Designing a minibinder against Mini-ribonuclease 3

The target is Mini-ribonuclease 3 from Negativicutes, or possibly one domain of it: MEKDLIKTLSPLVLAHVGDAYFSLYVRTRLLQVTHNITHLHDLSAKIVSAPAQAKTYHAIENFLTDDERDTFRRGRNAKSHAPRNATITEYHASTGFEALLGDLFLRKDFTRLDEICELAFKEALTWKI

The starting design is a minibinder of 63 residues: MDEFKEYVKNEIEKLEEEYRELKELIEEIFAGKPDEEEEKEEMLKDAEALYEKFLAFMKKALQ

Predicted complex (target, then binder):
């Protein structure tokens, strides 16, 4: 996609793409971590949740570039309805994280996308240990 | 072990659903943008490659 075209997309559209990708990444990656069905169900739901994504982003943001943090802020600042199971601050941060992932996907920077997804995944697992 | 393989089979079905949704989203992003047809096709091809990567990981868990 033309880089200028990506900049014209709503951050919420970026977040939708990122949400889909991160969900696939986490569910696939967990199969390499455990074969315990209860853990698979619990971890997949928790790691992709808005509260977990918000906490994860803040834990890894120092490993990101200024441009990547700017993309997060575009998504965080996008206006949307409050979710049922998260504070509005957590939801905005999760939208920012997902918008970052969606932006990387649409820019075809799949290497960086996977690096960030792996950082987020490993950070979230630390909290379960 | 049979319980785990059944879980993986269900996850493959979810993967297929998410892939269809991603393709639909890509189609919507490019709706009404005929000058961007080549870019749309490249993005659909990238989505397919990612789907195949995830599917391969899940199929290894069935072996």
């Amino acid at each position: 996609m033309e880089k200028d075209l990506i900049k014209t997309l709503s951050p919420l559209v970026l977040a939708h793409v990122g949400d889909a990708y991160f969900s696939l990444y986490v569910r696939t990656r967990l199969l390499q971590v455990t074969h315990n069905i209860t853990h698979l169900h619990d971890l997949s739901a928790k790691i992709v949740s808005a509260p977990a994504q918000a906490k994860t982003y803040h834990a890894i943001e120092n490993f990101l570039t200024d441009d990547e943090r700017d993309t997060f802020r575009r998504g965080r600042n996008a206006k949307s309805h409050a979710p049922r199971n998260a504070t509005i601050t957590e939801y905005h941060a999760s939208t920012g994280f997902e918008a970052l992932l969606g932006d990387l996907f649409l820019r075809k920077d799949f290497t960086r996308l996977d690096e960030i997804c792996e950082l987020a995944f490993k950070e979230a697992l630390t909290w379960k240990i | 072990m049979d319980e785990f393989k059944e879980y993986v089979k269900n996850e493959i079905e979810k993967l297929e659903e998410e892939y269809r949704e991603l393709k639909e989203l890509i189609e919507e992003i490019f709706a009404g943008k005929p000058d961007e047809e080549e870019e749309k096709e490249e993005m659909l091809k990238d989505a397919e490659a990612l789907y195949e990567k995830f599917l391969a990981f899940m199929k290894k868990a069935l072996q």

Two binder helices lie against a largely helical surface. On the first, Phe4 and Tyr7 cover target Leu31, Ile37 and Leu40, while Glu11 and Glu18 pair with target Arg27. On the second, Phe54 sits among target Tyr21, Leu24, Tyr25 and Thr28, and Glu39, Glu42 and Asp46 surround target Lys108. Residues belong to the binder unless marked as the target's. All structures, and all verdicts on whether binding rises, falls or holds, are computed rather than measured.

1. Carrying alanine in place of Glu18, the binder is predicted to bind much like the starting design. This first-helix position still touches target Leu24 but gives up its salt bridge to target Arg27, which therefore seems dispensable. Glu18 stays.

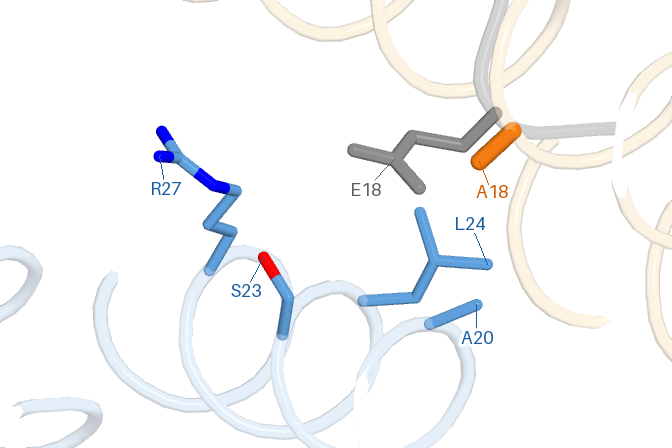
Alanine (orange) in place of Glu18 (gray), with target Leu24 and Arg27 (blue). Dashes in these pictures mark polar contacts in a single prediction; the text counts only contacts that most of the models share.

2. With methionine in place of Tyr7, predicted binding suffers. Methionine reaches target Ile37 and Leu40 but loses target Leu31 and His41, suggesting that a broad ring covers this patch better than a thin chain. Tyrosine is retained.

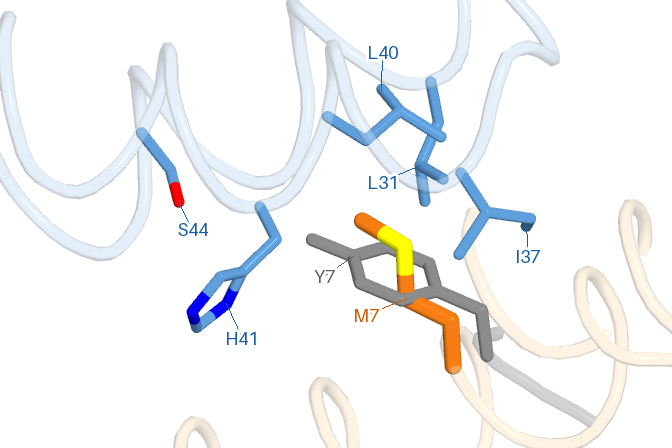
Methionine in place of Tyr7, with target Leu31, Ile37, Leu40 and His41.

3. Arginine in place of Glu21 and valine in place of Asp46 produce tighter modelled binding than the starting design. Where glutamate had no lasting partner, Arg21 forms a salt bridge to target Asp19 and a hydrogen bond to target His16. Val46 stays against target Phe110 but cannot pair with target Lys108. Either substitution may contribute, and both are carried forward.

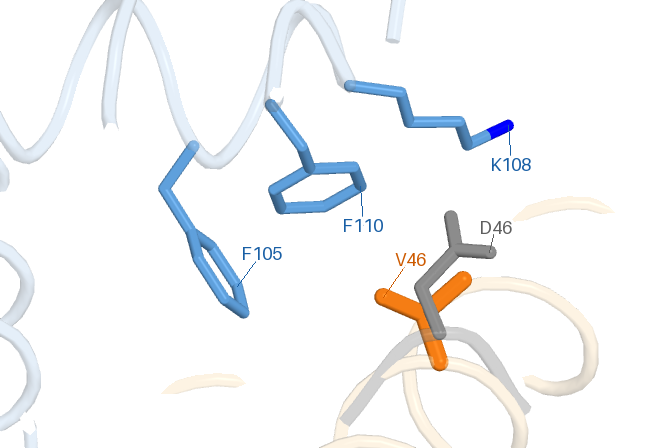
Valine in place of Asp46, with target Phe105, Lys108 and Phe110.

4. The variant with arginine in place of Glu18 shows essentially unchanged computed binding. Arginine keeps the contact with target Leu24 and lies along target Arg27, where added packing may offset the repulsion. It is not adopted.

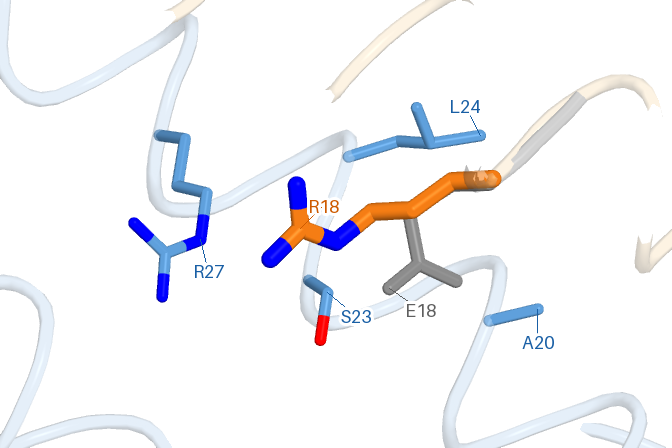
Arginine in place of Glu18, with target Leu24 and Arg27.

5. The variant with tyrosine in place of Glu11 and aspartate in place of Val46 is expected to bind far less avidly than the best design so far. Asp46 regains its bridge to target Lys108, while Tyr11 rests on target Arg27 without balancing its charge. That lost ion pair is a plausible cause, though not isolated. Both substitutions are dropped.

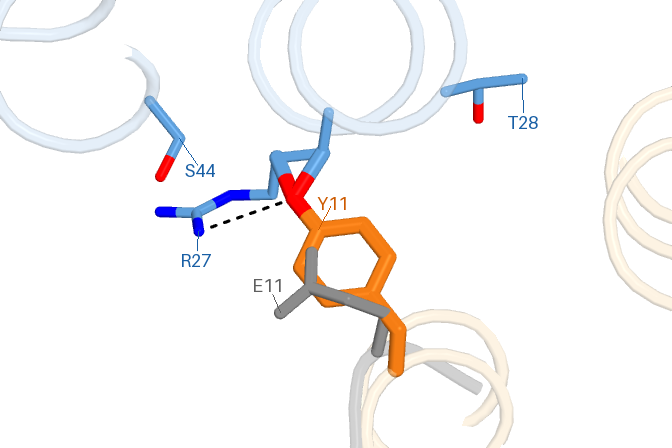
Tyrosine in place of Glu11, with target Arg27, Thr28 and Ser44.

6. Carrying glutamine in place of Met43, the binder is predicted to be about level with the best design so far. This second-helix residue exchanges packing against target Phe105 and Lys108 for a hydrogen bond to the backbone of target Leu106, apparently an even trade. Methionine stays.

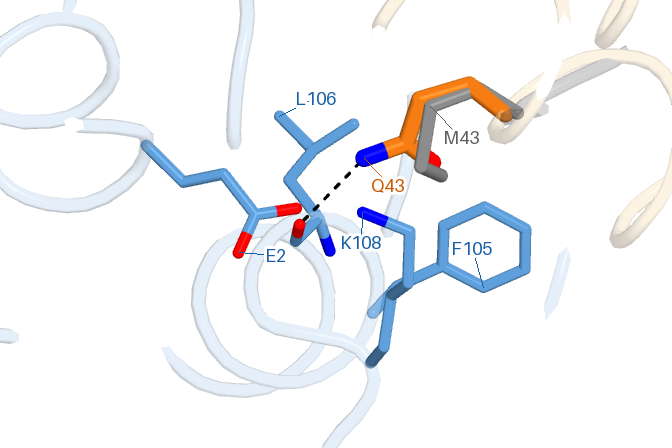
Glutamine in place of Met43, with target Phe105, Leu106 and Lys108.

7. With histidine in place of Leu50, predicted binding improves. The second-helix side chain remains against target Tyr21 and shifts from target Phe105 to Phe110. A compact, polar ring may suit the space between these aromatic groups. His50 is carried forward.

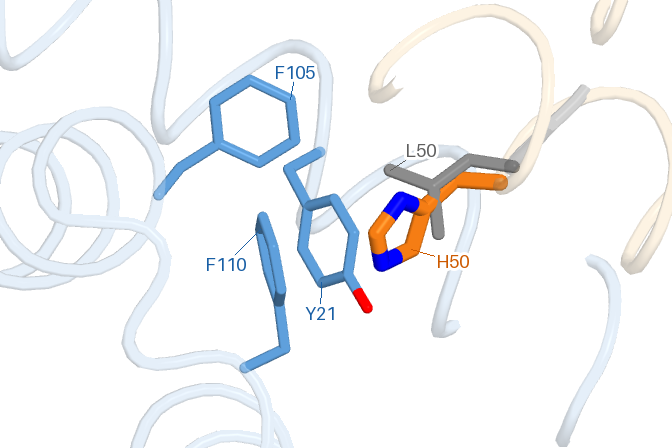
Histidine in place of Leu50, with target Tyr21, Phe105 and Phe110.

8. Methionine in place of Glu3 and leucine in place of Glu42 produce modelled binding roughly equivalent to that of the best design so far. Met3 settles on target Ile37, which glutamate only grazed. Leu42 still touches target Lys108 without the salt bridge, a loss perhaps cushioned by Glu39. Neither is kept.

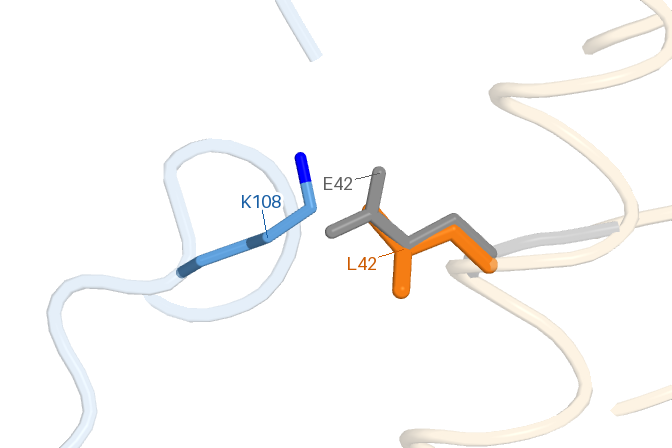
Leucine in place of Glu42, with target Lys108.

9. The variant with arginine in place of Lys14 and threonine in place of Glu36 shows poorer computed binding. Position 14, on the first helix, still holds a positive charge beside target Arg27. In the loop, Thr36 loses contact with target Leu5, and nearby Glu39 loses its bridge to target Lys108. These losses may explain the decline, and the pair is set aside.

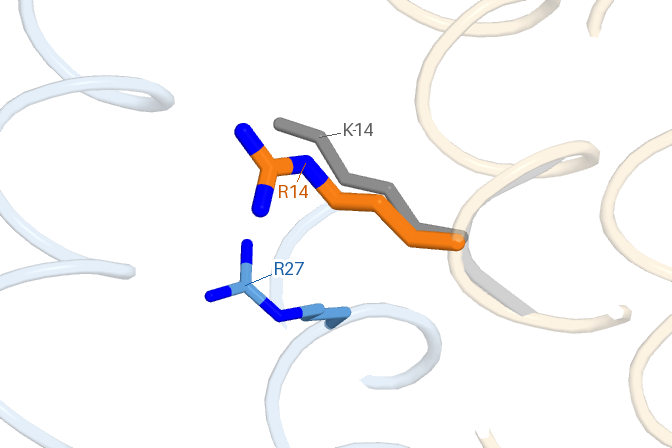
Arginine in place of Lys14, with target Arg27.

10. The variant with arginine in place of Glu3 and alanine in place of Leu25 is expected to bind about as well as the best design so far. Arg3 makes fuller contact with target Ile37. Further along the first helix, alanine still reaches target His16 and Val17, so bulk may be unnecessary there. Neither is adopted.

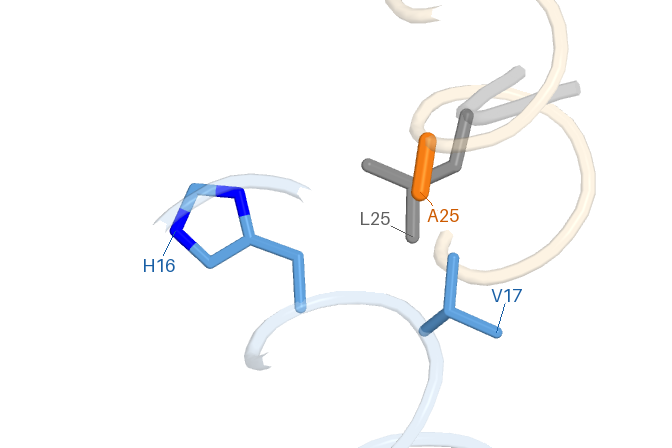
Alanine in place of Leu25, with target His16 and Val17.

11. Carrying phenylalanine in place of His50, the binder is predicted to be weaker than the best design so far. The larger ring keeps target Tyr21 and Phe110 and adds target Phe105, so its own contacts do not explain the loss. Histidine's size or polarity may matter, and it is retained.

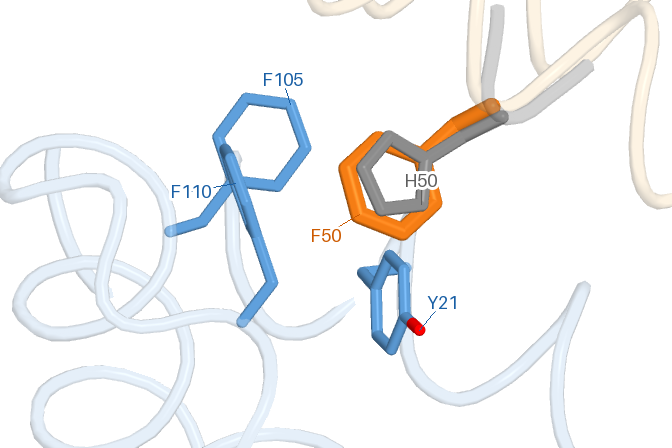
Phenylalanine in place of His50, with target Tyr21, Phe105 and Phe110.

12. With lysine in place of Glu39 and glutamine in place of Glu42, predicted binding suffers greatly. Both salt bridges to target Lys108 vanish, along with Glu39's packing on target Met1 and its hydrogen bond to that residue's backbone. The new side chains scarcely reach the target, suggesting that this site needs an acidic partner. Both glutamates stay.

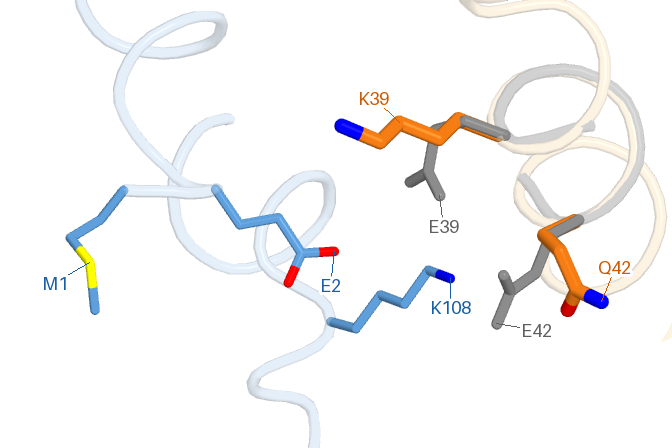
Lysine in place of Glu39 and glutamine in place of Glu42, with target Met1, Glu2 and Lys108.

13. Aspartate in place of Tyr7 and histidine in place of Phe54 produce far looser modelled binding than the best design so far. Asp7 loses target Leu31 and Ile37, and His54 loses target Tyr21 and Tyr25. New hydrogen bonds to target Thr28 and the backbone of target Leu40 apparently cannot repay the lost nonpolar packing. Both substitutions are discarded.

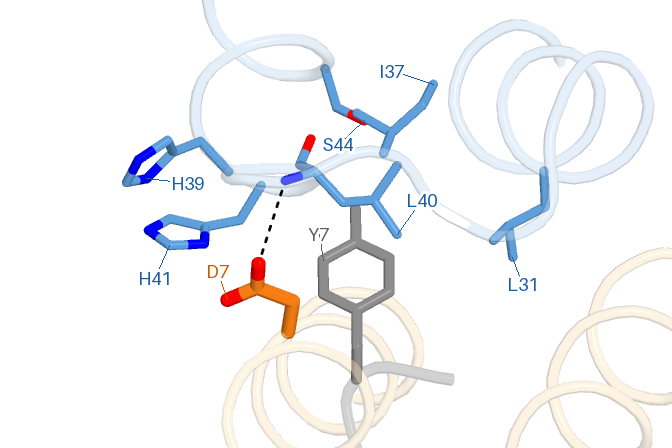
Aspartate in place of Tyr7, with target Leu31, Ile37, Leu40 and His41.

14. The variant with glutamine in place of Phe57 and histidine in place of Ala61 shows better computed binding. Near the end of the second helix, Gln57 keeps target Thr28 but releases target Leu31 and Gln32. His61 now lies against that leucine, which alanine hardly reached, and Lys53 regains a salt bridge to target Asp114. The two substitutions may complement each other, and both are carried forward.

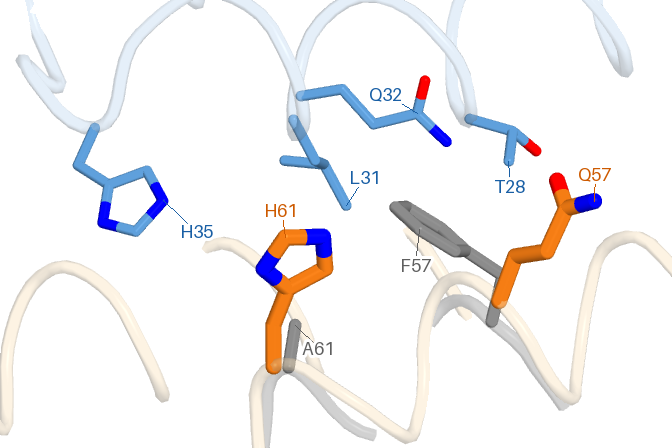
Glutamine in place of Phe57 and histidine in place of Ala61, with target Thr28, Leu31 and Gln32.

15. The variant with lysine in place of Met43 and aspartate in place of Val46 is expected to bind about as well as the best design so far. Lys43 pairs with target Glu2 and Asp46 with target Lys108, but both leave target Phe105, and contacts with target Met1 thin out. Gains and losses seem to cancel, and neither substitution is kept.

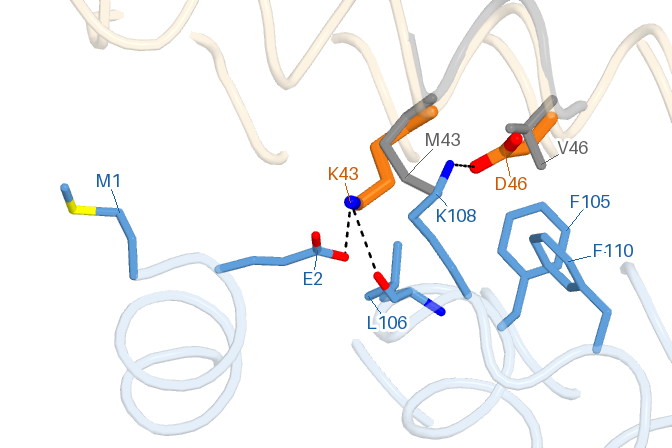
Lysine in place of Met43 and aspartate in place of Val46, with target Glu2, Phe105 and Lys108.

16. Carrying threonine in place of Glu18 and lysine in place of Met43, the binder is predicted to be weaker than the best design so far. Thr18 trades target Ser23 for Ala20. Lys43 again pairs with target Glu2 but now sits close to target Lys108, possibly a costly repulsion without an acid at position 46. The pair is dropped.

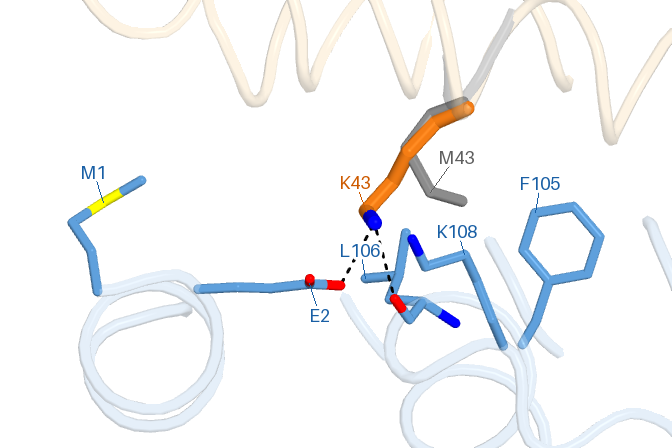
Lysine in place of Met43, with target Glu2, Leu106 and Lys108.

17. With tyrosine in place of Phe30 and aspartate in place of Val46, predicted binding is largely unaffected. At the end of the first helix, the ring moves from target Met1 to Leu5. Asp46 exchanges contact with target Phe105 for a bridge to target Lys108, perhaps of similar worth. Neither is adopted.

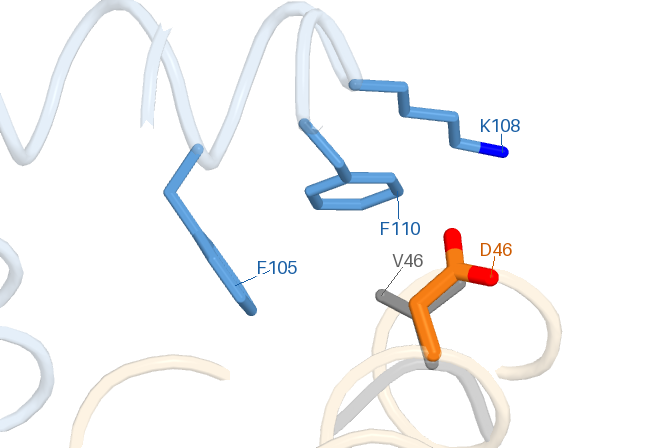
Aspartate in place of Val46, with target Phe105, Lys108 and Phe110.

18. Glutamate in place of Arg20 and lysine in place of Met43 produce looser modelled binding than the best design so far. Position 20, on the first helix, has no persistent target contact either way. Suspicion therefore falls on Lys43, again near the like charge of target Lys108, although an indirect effect of Glu20 remains possible. Both are set aside.

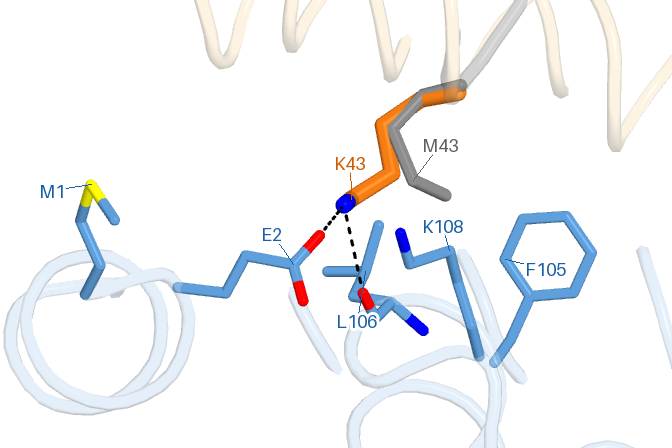
Lysine in place of Met43, with target Met1, Glu2 and Lys108.

19. The variant with leucine in place of Phe4 and serine in place of Leu22 shows much poorer computed binding. Leu4 keeps target His35 but loses target Leu31 and Leu40, while Ser22 lets go of target Ala20 and Phe105. Lost nonpolar packing at one or both first-helix sites is the likely cause, and neither substitution is kept.

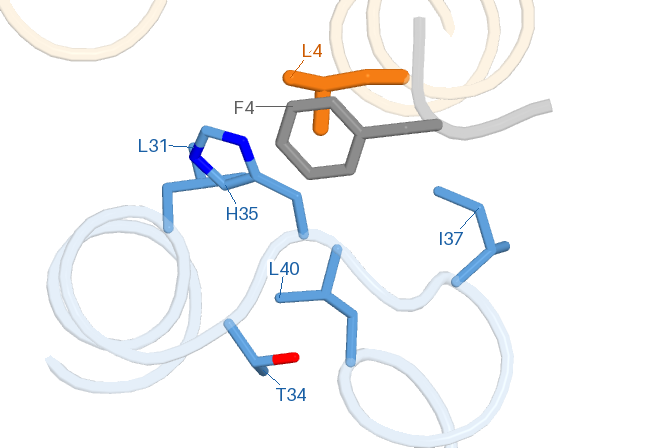
Leucine in place of Phe4, with target Leu31, His35 and Leu40.

The best design overall is variant 14, which carries Arg21, Val46, His50, Gln57 and His61. Its interface is modelled with confidence, and it is predicted to bind far better than the starting design: MDEFKEYVKNEIEKLEEEYRRLKELIEEIFAGKPDEEEEKEEMLKVAEAHYEKFLAQMKKHLQ

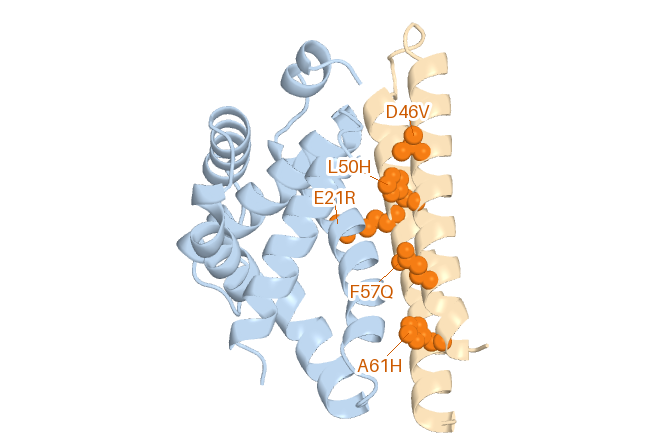
The final complex, with the target pale blue, the binder pale orange and the side chains that differ from the start as orange spheres.

Against this target, the predictions favor large aromatic side chains at binder positions 4 and 7, over the patch around target Leu31 and Leu40, and at 54, beside target Tyr21 and Tyr25, with a nonpolar residue at 22. Of these, only Tyr7 is tested alone. They also favor matched charges, again on the evidence of paired substitutions: Glu11 for target Arg27, Arg21 for target Asp19, and an acid for target Lys108, where Glu39 seems to matter more than Glu42. Histidine is preferred to leucine or phenylalanine at 50, and Gln57 with His61 is favored as a pair. Positions 3, 18, 25, 30 and 46 appear more tolerant.

The predictions argue against shrinking the nonpolar anchors or trading them for hydrogen bonds, against removing both acids that face target Lys108, and against placing lysine at 43 without an acid at 46 to balance it.